# Loop swaps in a nanobody against a Dabb family protein

The nanobody covered a patch where strands meet helices on its target, a Dabb family protein from Pseudomonadota. Valines and leucines made up much of this surface, with histidines and charged side chains around them.

Target sequence: MIRHLVLLKFTKEATAERRDQMSAAFGSLADQIPEIRSLEWGLNASPEGLDKGFTHCFLVTFDDEAARDAYLPHPAHQAFVSELKPWLLDVLVLDYAAT

Starting nanobody: QVQLVESGGGLVQAGGSLRLSCAASGRTSSIRIMGWFRQAPGKEREIVGAIAIYYDLPYYADSVRGRVTISRDYAQNTVYLQMNSLKPEDTAVYYCAAARRSQSLYELTEASFDYWGQGTQVTVSS

The predicted pose of the binder on its target:
Amino acid sequence: MIRHLVLLKFTKEATAERRDQMSAAFGSLADQIPEIRSLEWGLNASPEGLDKGFTHCFLVTFDDEAARDAYLPHPAHQAFVSELKPWLLDVLVLDYAAT
Amino acid sequence: QVQLVESGGGLVQAGGSLRLSCAASGRTSSIRIMGWFRQAPGKEREIVGAIAIYYDLPYYADSVRGRVTISRDYAQNTVYLQMNSLKPEDTAVYYCAAARRSQSLYELTEASFDYWGQGTQVTVSS
Repeated sequence: MIRHLVLLKFTKEATAERRDQMSAAFGSLADQIPEIRSLEWGLNASPEGLDKGFTHCFLVTFDDEAARDAYLPHPAHQAFVSELKPWLLDVLVLDYAAT
Repeated sequence: QVQLVESGGGLVQAGGSLRLSCAASGRTSSIRIMGWFRQAPGKEREIVGAIAIYYDLPYYADSVRGRVTISRDYAQNTVYLQMNSLKPEDTAVYYCAAARRSQSLYELTEASFDYWGQGTQVTVSS
């Protein structure tokens, strides 16, 4: 199992409604990309002040590296990225093999 | 293994433009960030800019902001550095670099990058 963790930091111009729209669009990739085994997401609720301004966290699960590697260039993923990019200030991604 | 090959370097007059290319080959699906660095004679190598590959999200160093653009060609696994309004102080060897790990684009250092090209010389005459 491969876990693909994505943290998003939005620009000031991204309103709360815009951020919700982008989150829903990200979540909908699970219905469009068969290589996605599961996708969950949430808003940062950490109280420690160590989030560096990242507010949204998405966890995408793949069966293996081949599935993850098919997901990344997938047309639906690229179309989503094109819609996301104007509102995105920074992005952090961590992939790990689930134990 | 990833191999990076820069091209497009050369001699250009001040105020001119130049486009560098970096062609990536090998296990390119593992790459998350592509970067451009430069090293002038007698100076430390410094970041010029970078791009988060799958988010098409660029970062530019303050010293070049507004004068450079990083773009990507998915079909050719190629990243470009377009440089405009070139100055003699832009004279350096330019290196392409690639990172397997994502990181905040505002915290990138040389240590963030796993693979490096051989470099291409850019000379800006006054």

All structures and outcomes here are computed predictions, and real binding may differ. Numbering is sequential along each chain, with no antibody scheme. Swapped residues always belong to the nanobody, and their contact partners to the target.

## Round 1: p.Tyr106Arg/p.Glu107Pro

In CDR3, Tyr106 rested against target Asp90, and Glu107 formed a salt bridge with Lys52. The variant ranked far worse than the start and had no reliable placement. Losing the charge pair or constraining the loop with proline may have been responsible.

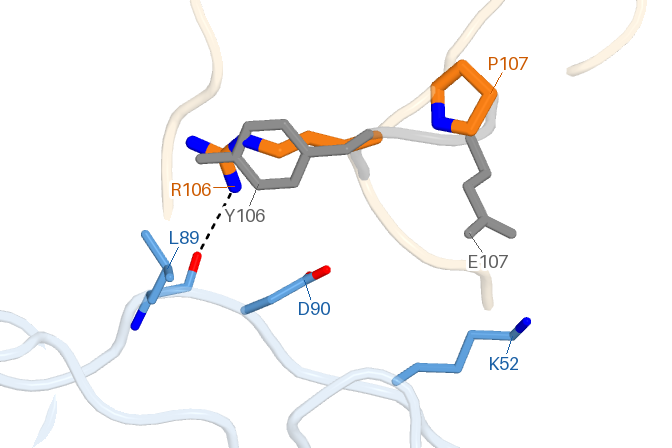
Swaps p.Tyr106Arg/p.Glu107Pro, with old side chains gray, new ones orange, and target Lys52, Leu89 and Asp90 blue. Here and below, any dashes link polar atoms that lie close in one sampled model; the text counts only contacts that most of the models share.

## Round 2: p.Ser102Arg/p.Leu105Asp

Ser102 in CDR3 hydrogen-bonded to the backbone of target Val93, while the Leu105 backbone bonded to Asp90. Predicted affinity fell sharply, leaving the binding mode uncertain. Arginine may have crowded the strand, or the new aspartate repelled Asp90.

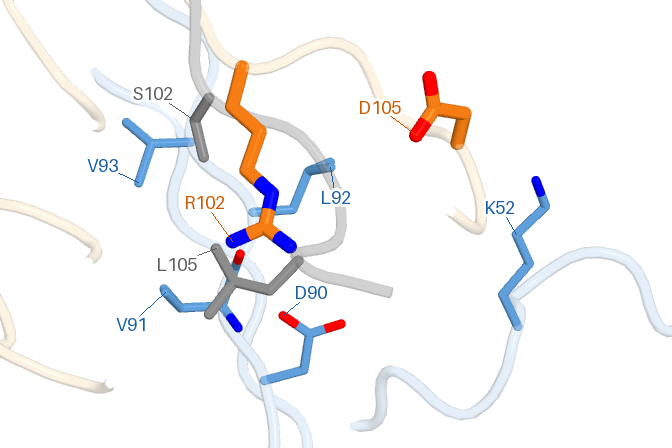
Swaps p.Ser102Arg/p.Leu105Asp, overlaid on the earlier pose, with target Asp90 and Val93.

## Round 3: p.Thr28Val/p.Gln103Tyr

Thr28 in CDR1 had no steady partner, and Gln103 in CDR3 only grazed target Val91 and Leu92. This pair ranked better and became the running best. Val28 and Tyr103 were no more engaged than their predecessors, and nanobody Tyr55 lost its contact with target Val81, so the contacts did not explain the gain.

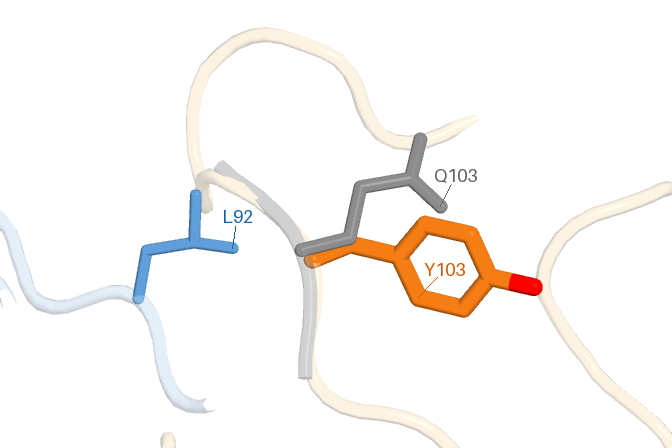
Swap p.Gln103Tyr beside target Leu92.

## Round 4: p.Tyr55Phe/p.Tyr106Phe

Tyr55 in CDR2 sat against target Val6, Val91 and Val93, and Tyr106 against Leu89 and Asp90. Without their hydroxyls, the design ranked far below the running best. No dependable pose emerged to explain why such small changes cost so much.

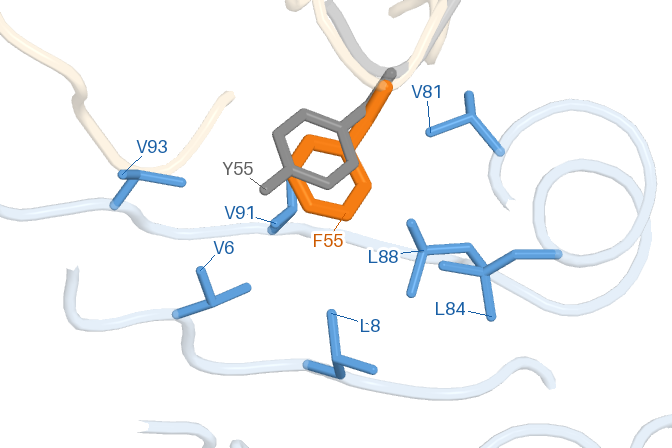
Swap p.Tyr55Phe among target Val6, Val91 and Val93.

## Round 5: p.Tyr55Met/p.Leu57Ile

Alongside Tyr55 and its valine partners, CDR2 residue Leu57 leaned on target Leu88 and Asp90. The swaps ranked much worse, with no trustworthy interface. Both replacements were hydrophobic, which suggested that shape also mattered.

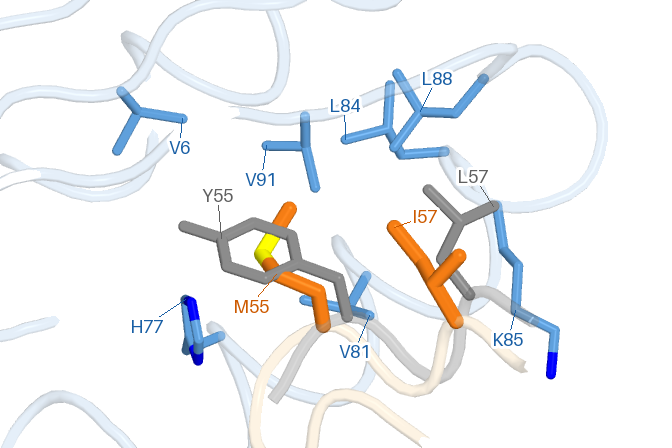
Swaps p.Tyr55Met/p.Leu57Ile with target Val6, Leu88 and Val91.

## Round 6: p.Ser104Leu/p.Tyr106Asn

Ser104 in CDR3 hydrogen-bonded to target Asp90, and Tyr106 covered Leu89 and Asp90. A large fall in predicted affinity followed, and the pose was unresolved. Leucine's side chain cannot make that bond and asparagine offers less packing surface, so either could have hurt.

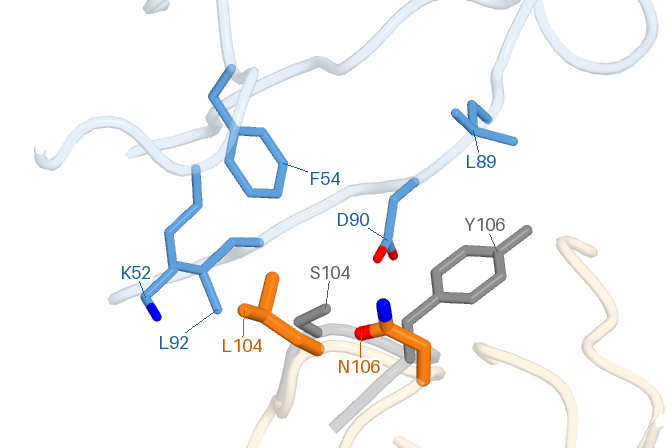
Swaps p.Ser104Leu/p.Tyr106Asn near target Leu89 and Asp90.

## Round 7: p.Tyr54Ile/p.Leu105Lys

Tyr54 in CDR2 touched Leu72 on a target helix, while Leu105 held Asp90 through its backbone. The result ranked far lower and could not be placed reliably. Isoleucine may have fitted the helix poorly, or lysine may have been unwelcome near target Lys52.

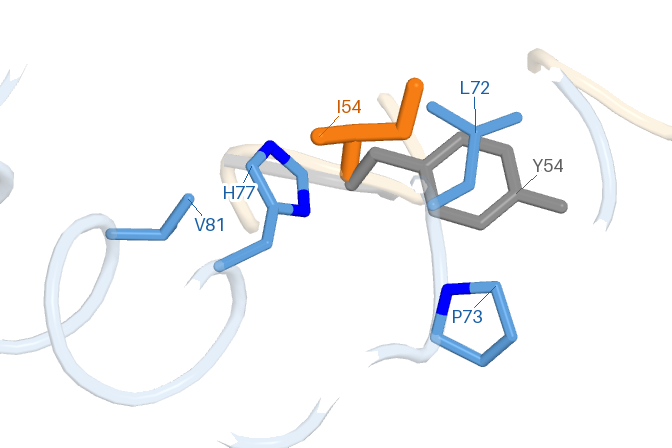
Swap p.Tyr54Ile with target Leu72 and His77.

## Round 8: p.Asp56Tyr/p.Tyr106Phe

Asp56 in CDR2 engaged target Lys85 through packing, a salt bridge and a backbone hydrogen bond. Tyr106 lay on Leu89 and Asp90. Predicted affinity dropped steeply, and no convincing pose remained. The lost charge pair was a plausible cause, though it was not tested alone.

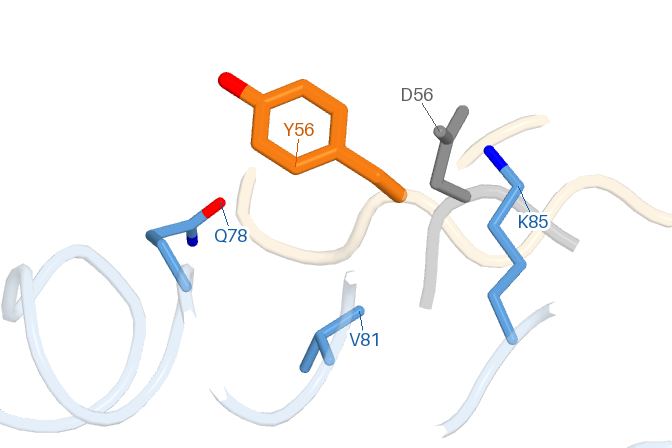
Swap p.Asp56Tyr beside target Lys85.

## Round 9: p.Arg32Lys/p.Leu57Phe

Arg32 in CDR1 sat near the like-charged target Arg68, and Leu57 contacted Leu88 and Asp90. This variant ranked much lower, its placement uncertain. Lysine would have preserved any repulsion, while phenylalanine may have been too bulky.

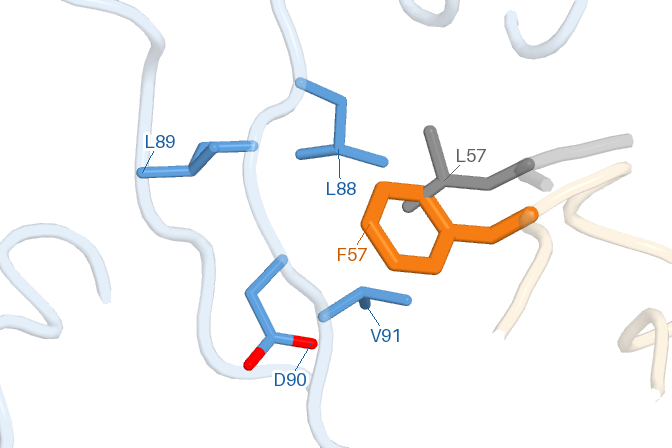
Swap p.Leu57Phe near target Leu88 and Asp90.

## Round 10: p.Ala52Thr/p.Tyr55Phe

Ala52 in CDR2 just brushed target Val91, one of the valines against Tyr55. The pair ranked far worse and gave no reliable contacts. Branched threonine may have disturbed the loop, but its effect could not be separated from the lost hydroxyl.

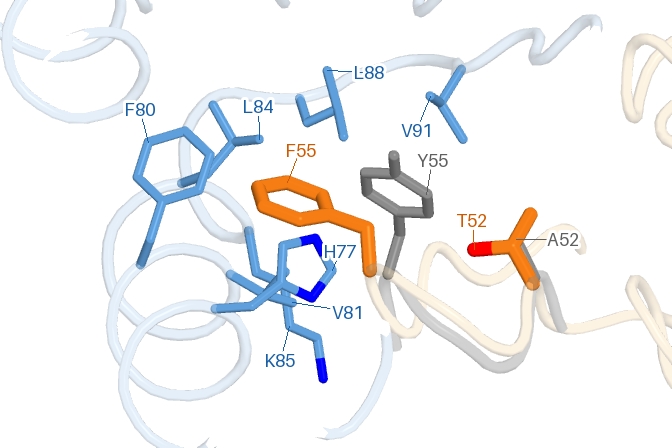
Swaps p.Ala52Thr/p.Tyr55Phe, overlaid on the earlier pose, with target Val81, Leu88 and Val91.

## Round 11: p.Tyr54Glu/p.Tyr106Phe

Tyr54 rested on target Leu72, and Tyr106 on Leu89 and Asp90. Predicted affinity rose sharply, and both swaps joined the running best.

Glu54 kept the Leu72 contact, lay against His77, and hydrogen-bonded to both His4 and His77. Phe106 kept its predecessor's partners. Nanobody Tyr55 gained packing against target Val81, Leu84 and Leu88, while nanobody Tyr74 lost touch with target Pro73. By bridging a strand histidine and a helix histidine, the carboxylate probably seated CDR2 better. Phe106 had appeared in two losing pairs, which also pointed toward glutamate without isolating it.

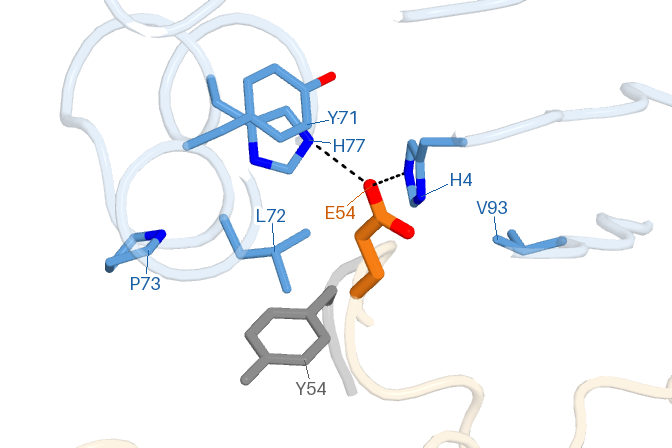
Swap p.Tyr54Glu with target His4, Leu72 and His77.

## Round 12: p.Ala52Pro/p.Asp56Pro

Ala52 lightly touched target Val91, and Asp56 paired with Lys85. The double proline variant ranked far below the new running best, without a credible pose. Proline lacks both a charge and a backbone NH, so it likely undid the Lys85 pairing, and either proline could have distorted CDR2.

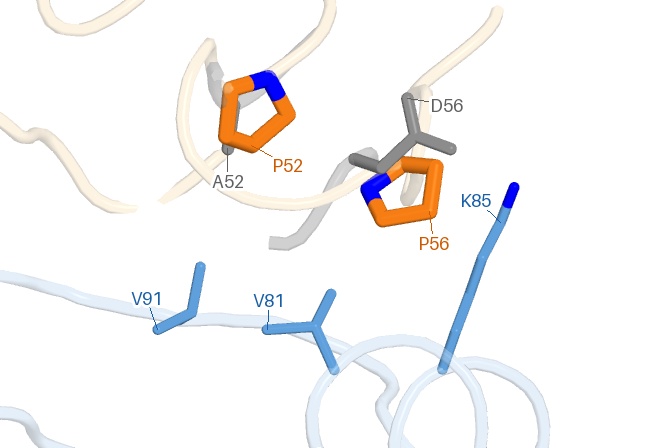
Swaps p.Ala52Pro/p.Asp56Pro, overlaid on the earlier pose, with target Lys85 and Val91.

## Round 13: p.Ser29Asn/p.Tyr55Phe

Ser29 in CDR1 had no stable contact, while Tyr55 nestled among target Val6, Val81, Leu84, Leu88 and Val91. The design ranked higher, and both swaps were carried forward.

Asn29 skimmed target Asp69, and Phe55 kept the same neighbours. A ring without a hydroxyl plausibly suited this nonpolar pocket. However, Phe55 had been in losing pairs in rounds 4 and 10, so its value probably depended on context, perhaps on Glu54 anchoring the loop.

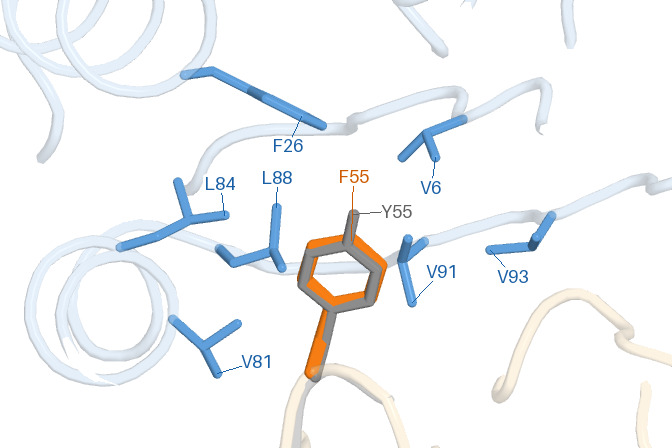
Swap p.Tyr55Phe among target Val6, Val81, Leu84 and Leu88.

## Round 14: p.Glu54Asp/p.Tyr103Asp

Glu54 bridged target His4 and His77, whereas Tyr103 only grazed Val91 and Leu92. Predicted affinity fell a long way. Asp54 lost the hydrogen bonds and scarcely reached the histidines, while Asp103 stayed marginal. The shorter acid at 54 probably lacked the reach, although the added charge at 103 may have contributed.

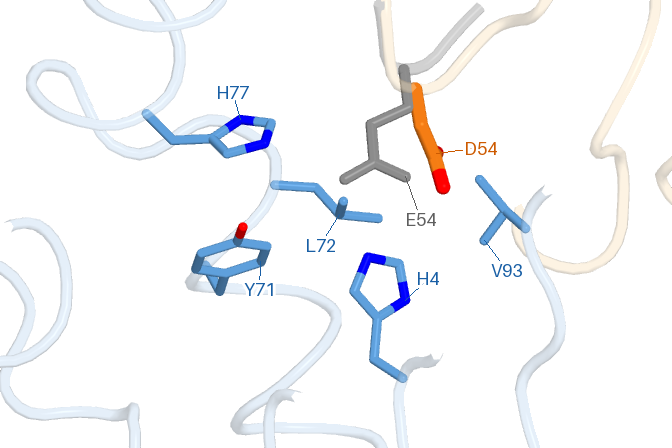
Swap p.Glu54Asp with target His4 and His77.

## Round 15: p.Glu54Leu/p.Leu57Lys

Glu54 bonded to the target histidines, and Leu57 lay against Leu88 and Asp90. Replacing them gave a design that ranked far worse, with no clear binding mode. Leucine could not supply those bonds, and lysine may have matched Leu88 poorly.

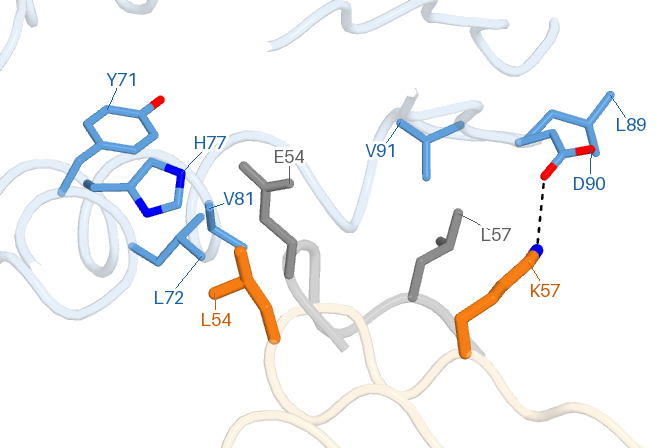
Swaps p.Glu54Leu/p.Leu57Lys near target Leu72, His77 and Asp90.

## Round 16: p.Asn29Phe/p.Phe55Ile

Asn29 brushed target Asp69, and Phe55 occupied the hydrophobic pocket. The variant ranked much lower and lacked a dependable pose. Like methionine earlier, isoleucine may have been a poor substitute for a flat ring, though bulky Phe29 could also have interfered.

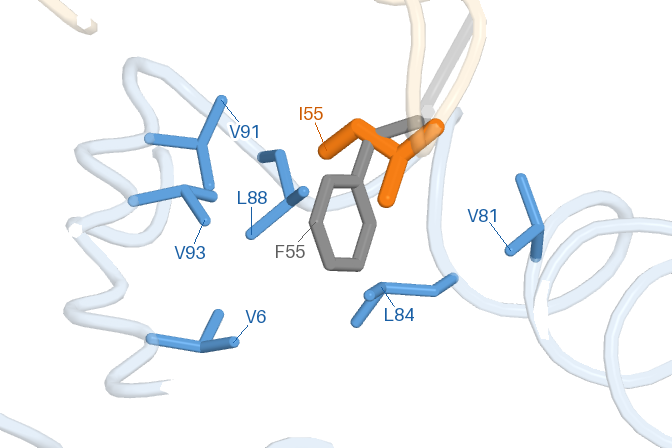
Swap p.Phe55Ile among target Val6, Leu84 and Val91.

## Round 17: p.Glu54Ser/p.Tyr103Lys

Glu54 linked target His4 and His77, with Tyr103 at the fringe of Val91 and Leu92. Predicted affinity fell heavily, and the new contacts could not be established. Serine was probably too short to span the histidines, while lysine's share remained unknown.

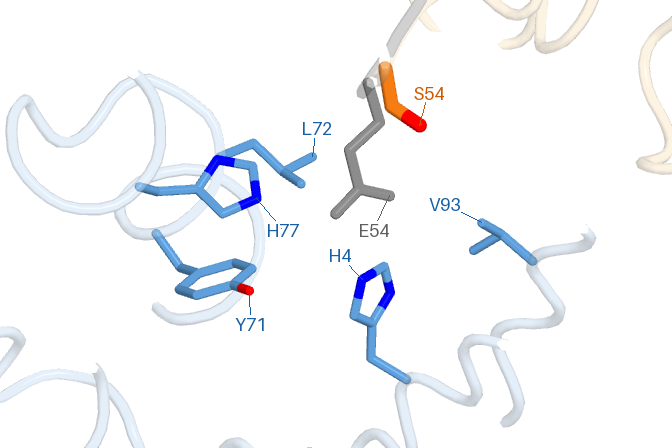
Swap p.Glu54Ser with target His4, Leu72 and His77.

## The resulting design and what the predictions favored

The overall best came from round 13 and ranked far better than the start, with a confidently predicted interface. It carried p.Thr28Val/p.Ser29Asn/p.Tyr54Glu/p.Tyr55Phe/p.Gln103Tyr/p.Tyr106Phe.

Final nanobody: QVQLVESGGGLVQAGGSLRLSCAASGRVNSIRIMGWFRQAPGKEREIVGAIAIEFDLPYYADSVRGRVTISRDYAQNTVYLQMNSLKPEDTAVYYCAAARRSYSLFELTEASFDYWGQGTQVTVSS

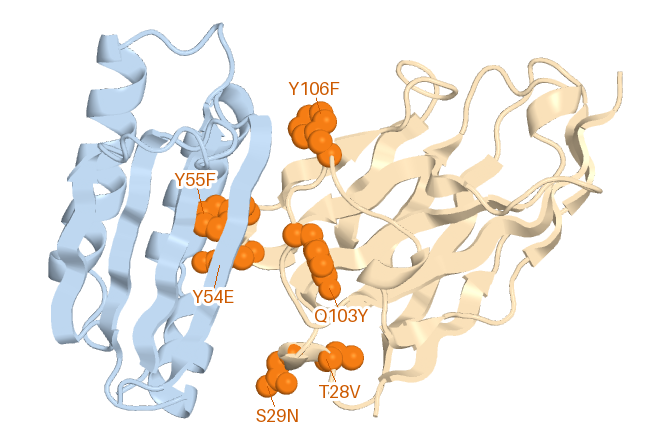
The final complex, with the target pale blue, the nanobody pale orange, and changed side chains as orange spheres.

In CDR2, the predictions favored glutamate at 54 to reach target His4 and His77, an aromatic ring at 55 for the hydrophobic pocket, aspartate at 56 opposite Lys85, and leucine at 57 against Leu88. In CDR3, the best design kept serines at 102 and 104 and the backbone at 105 for hydrogen bonds to target Val93 and Asp90, a ring at 106 over Leu89, and glutamate at 107 facing Lys52.

Because swaps came in pairs, these preferences remained inferences. The predictions disfavored variants with short or aliphatic residues at 54, nonaromatic residues at 55, bulky replacements for the CDR3 serines, prolines in the contact loops, or loss of either salt bridge to a target lysine.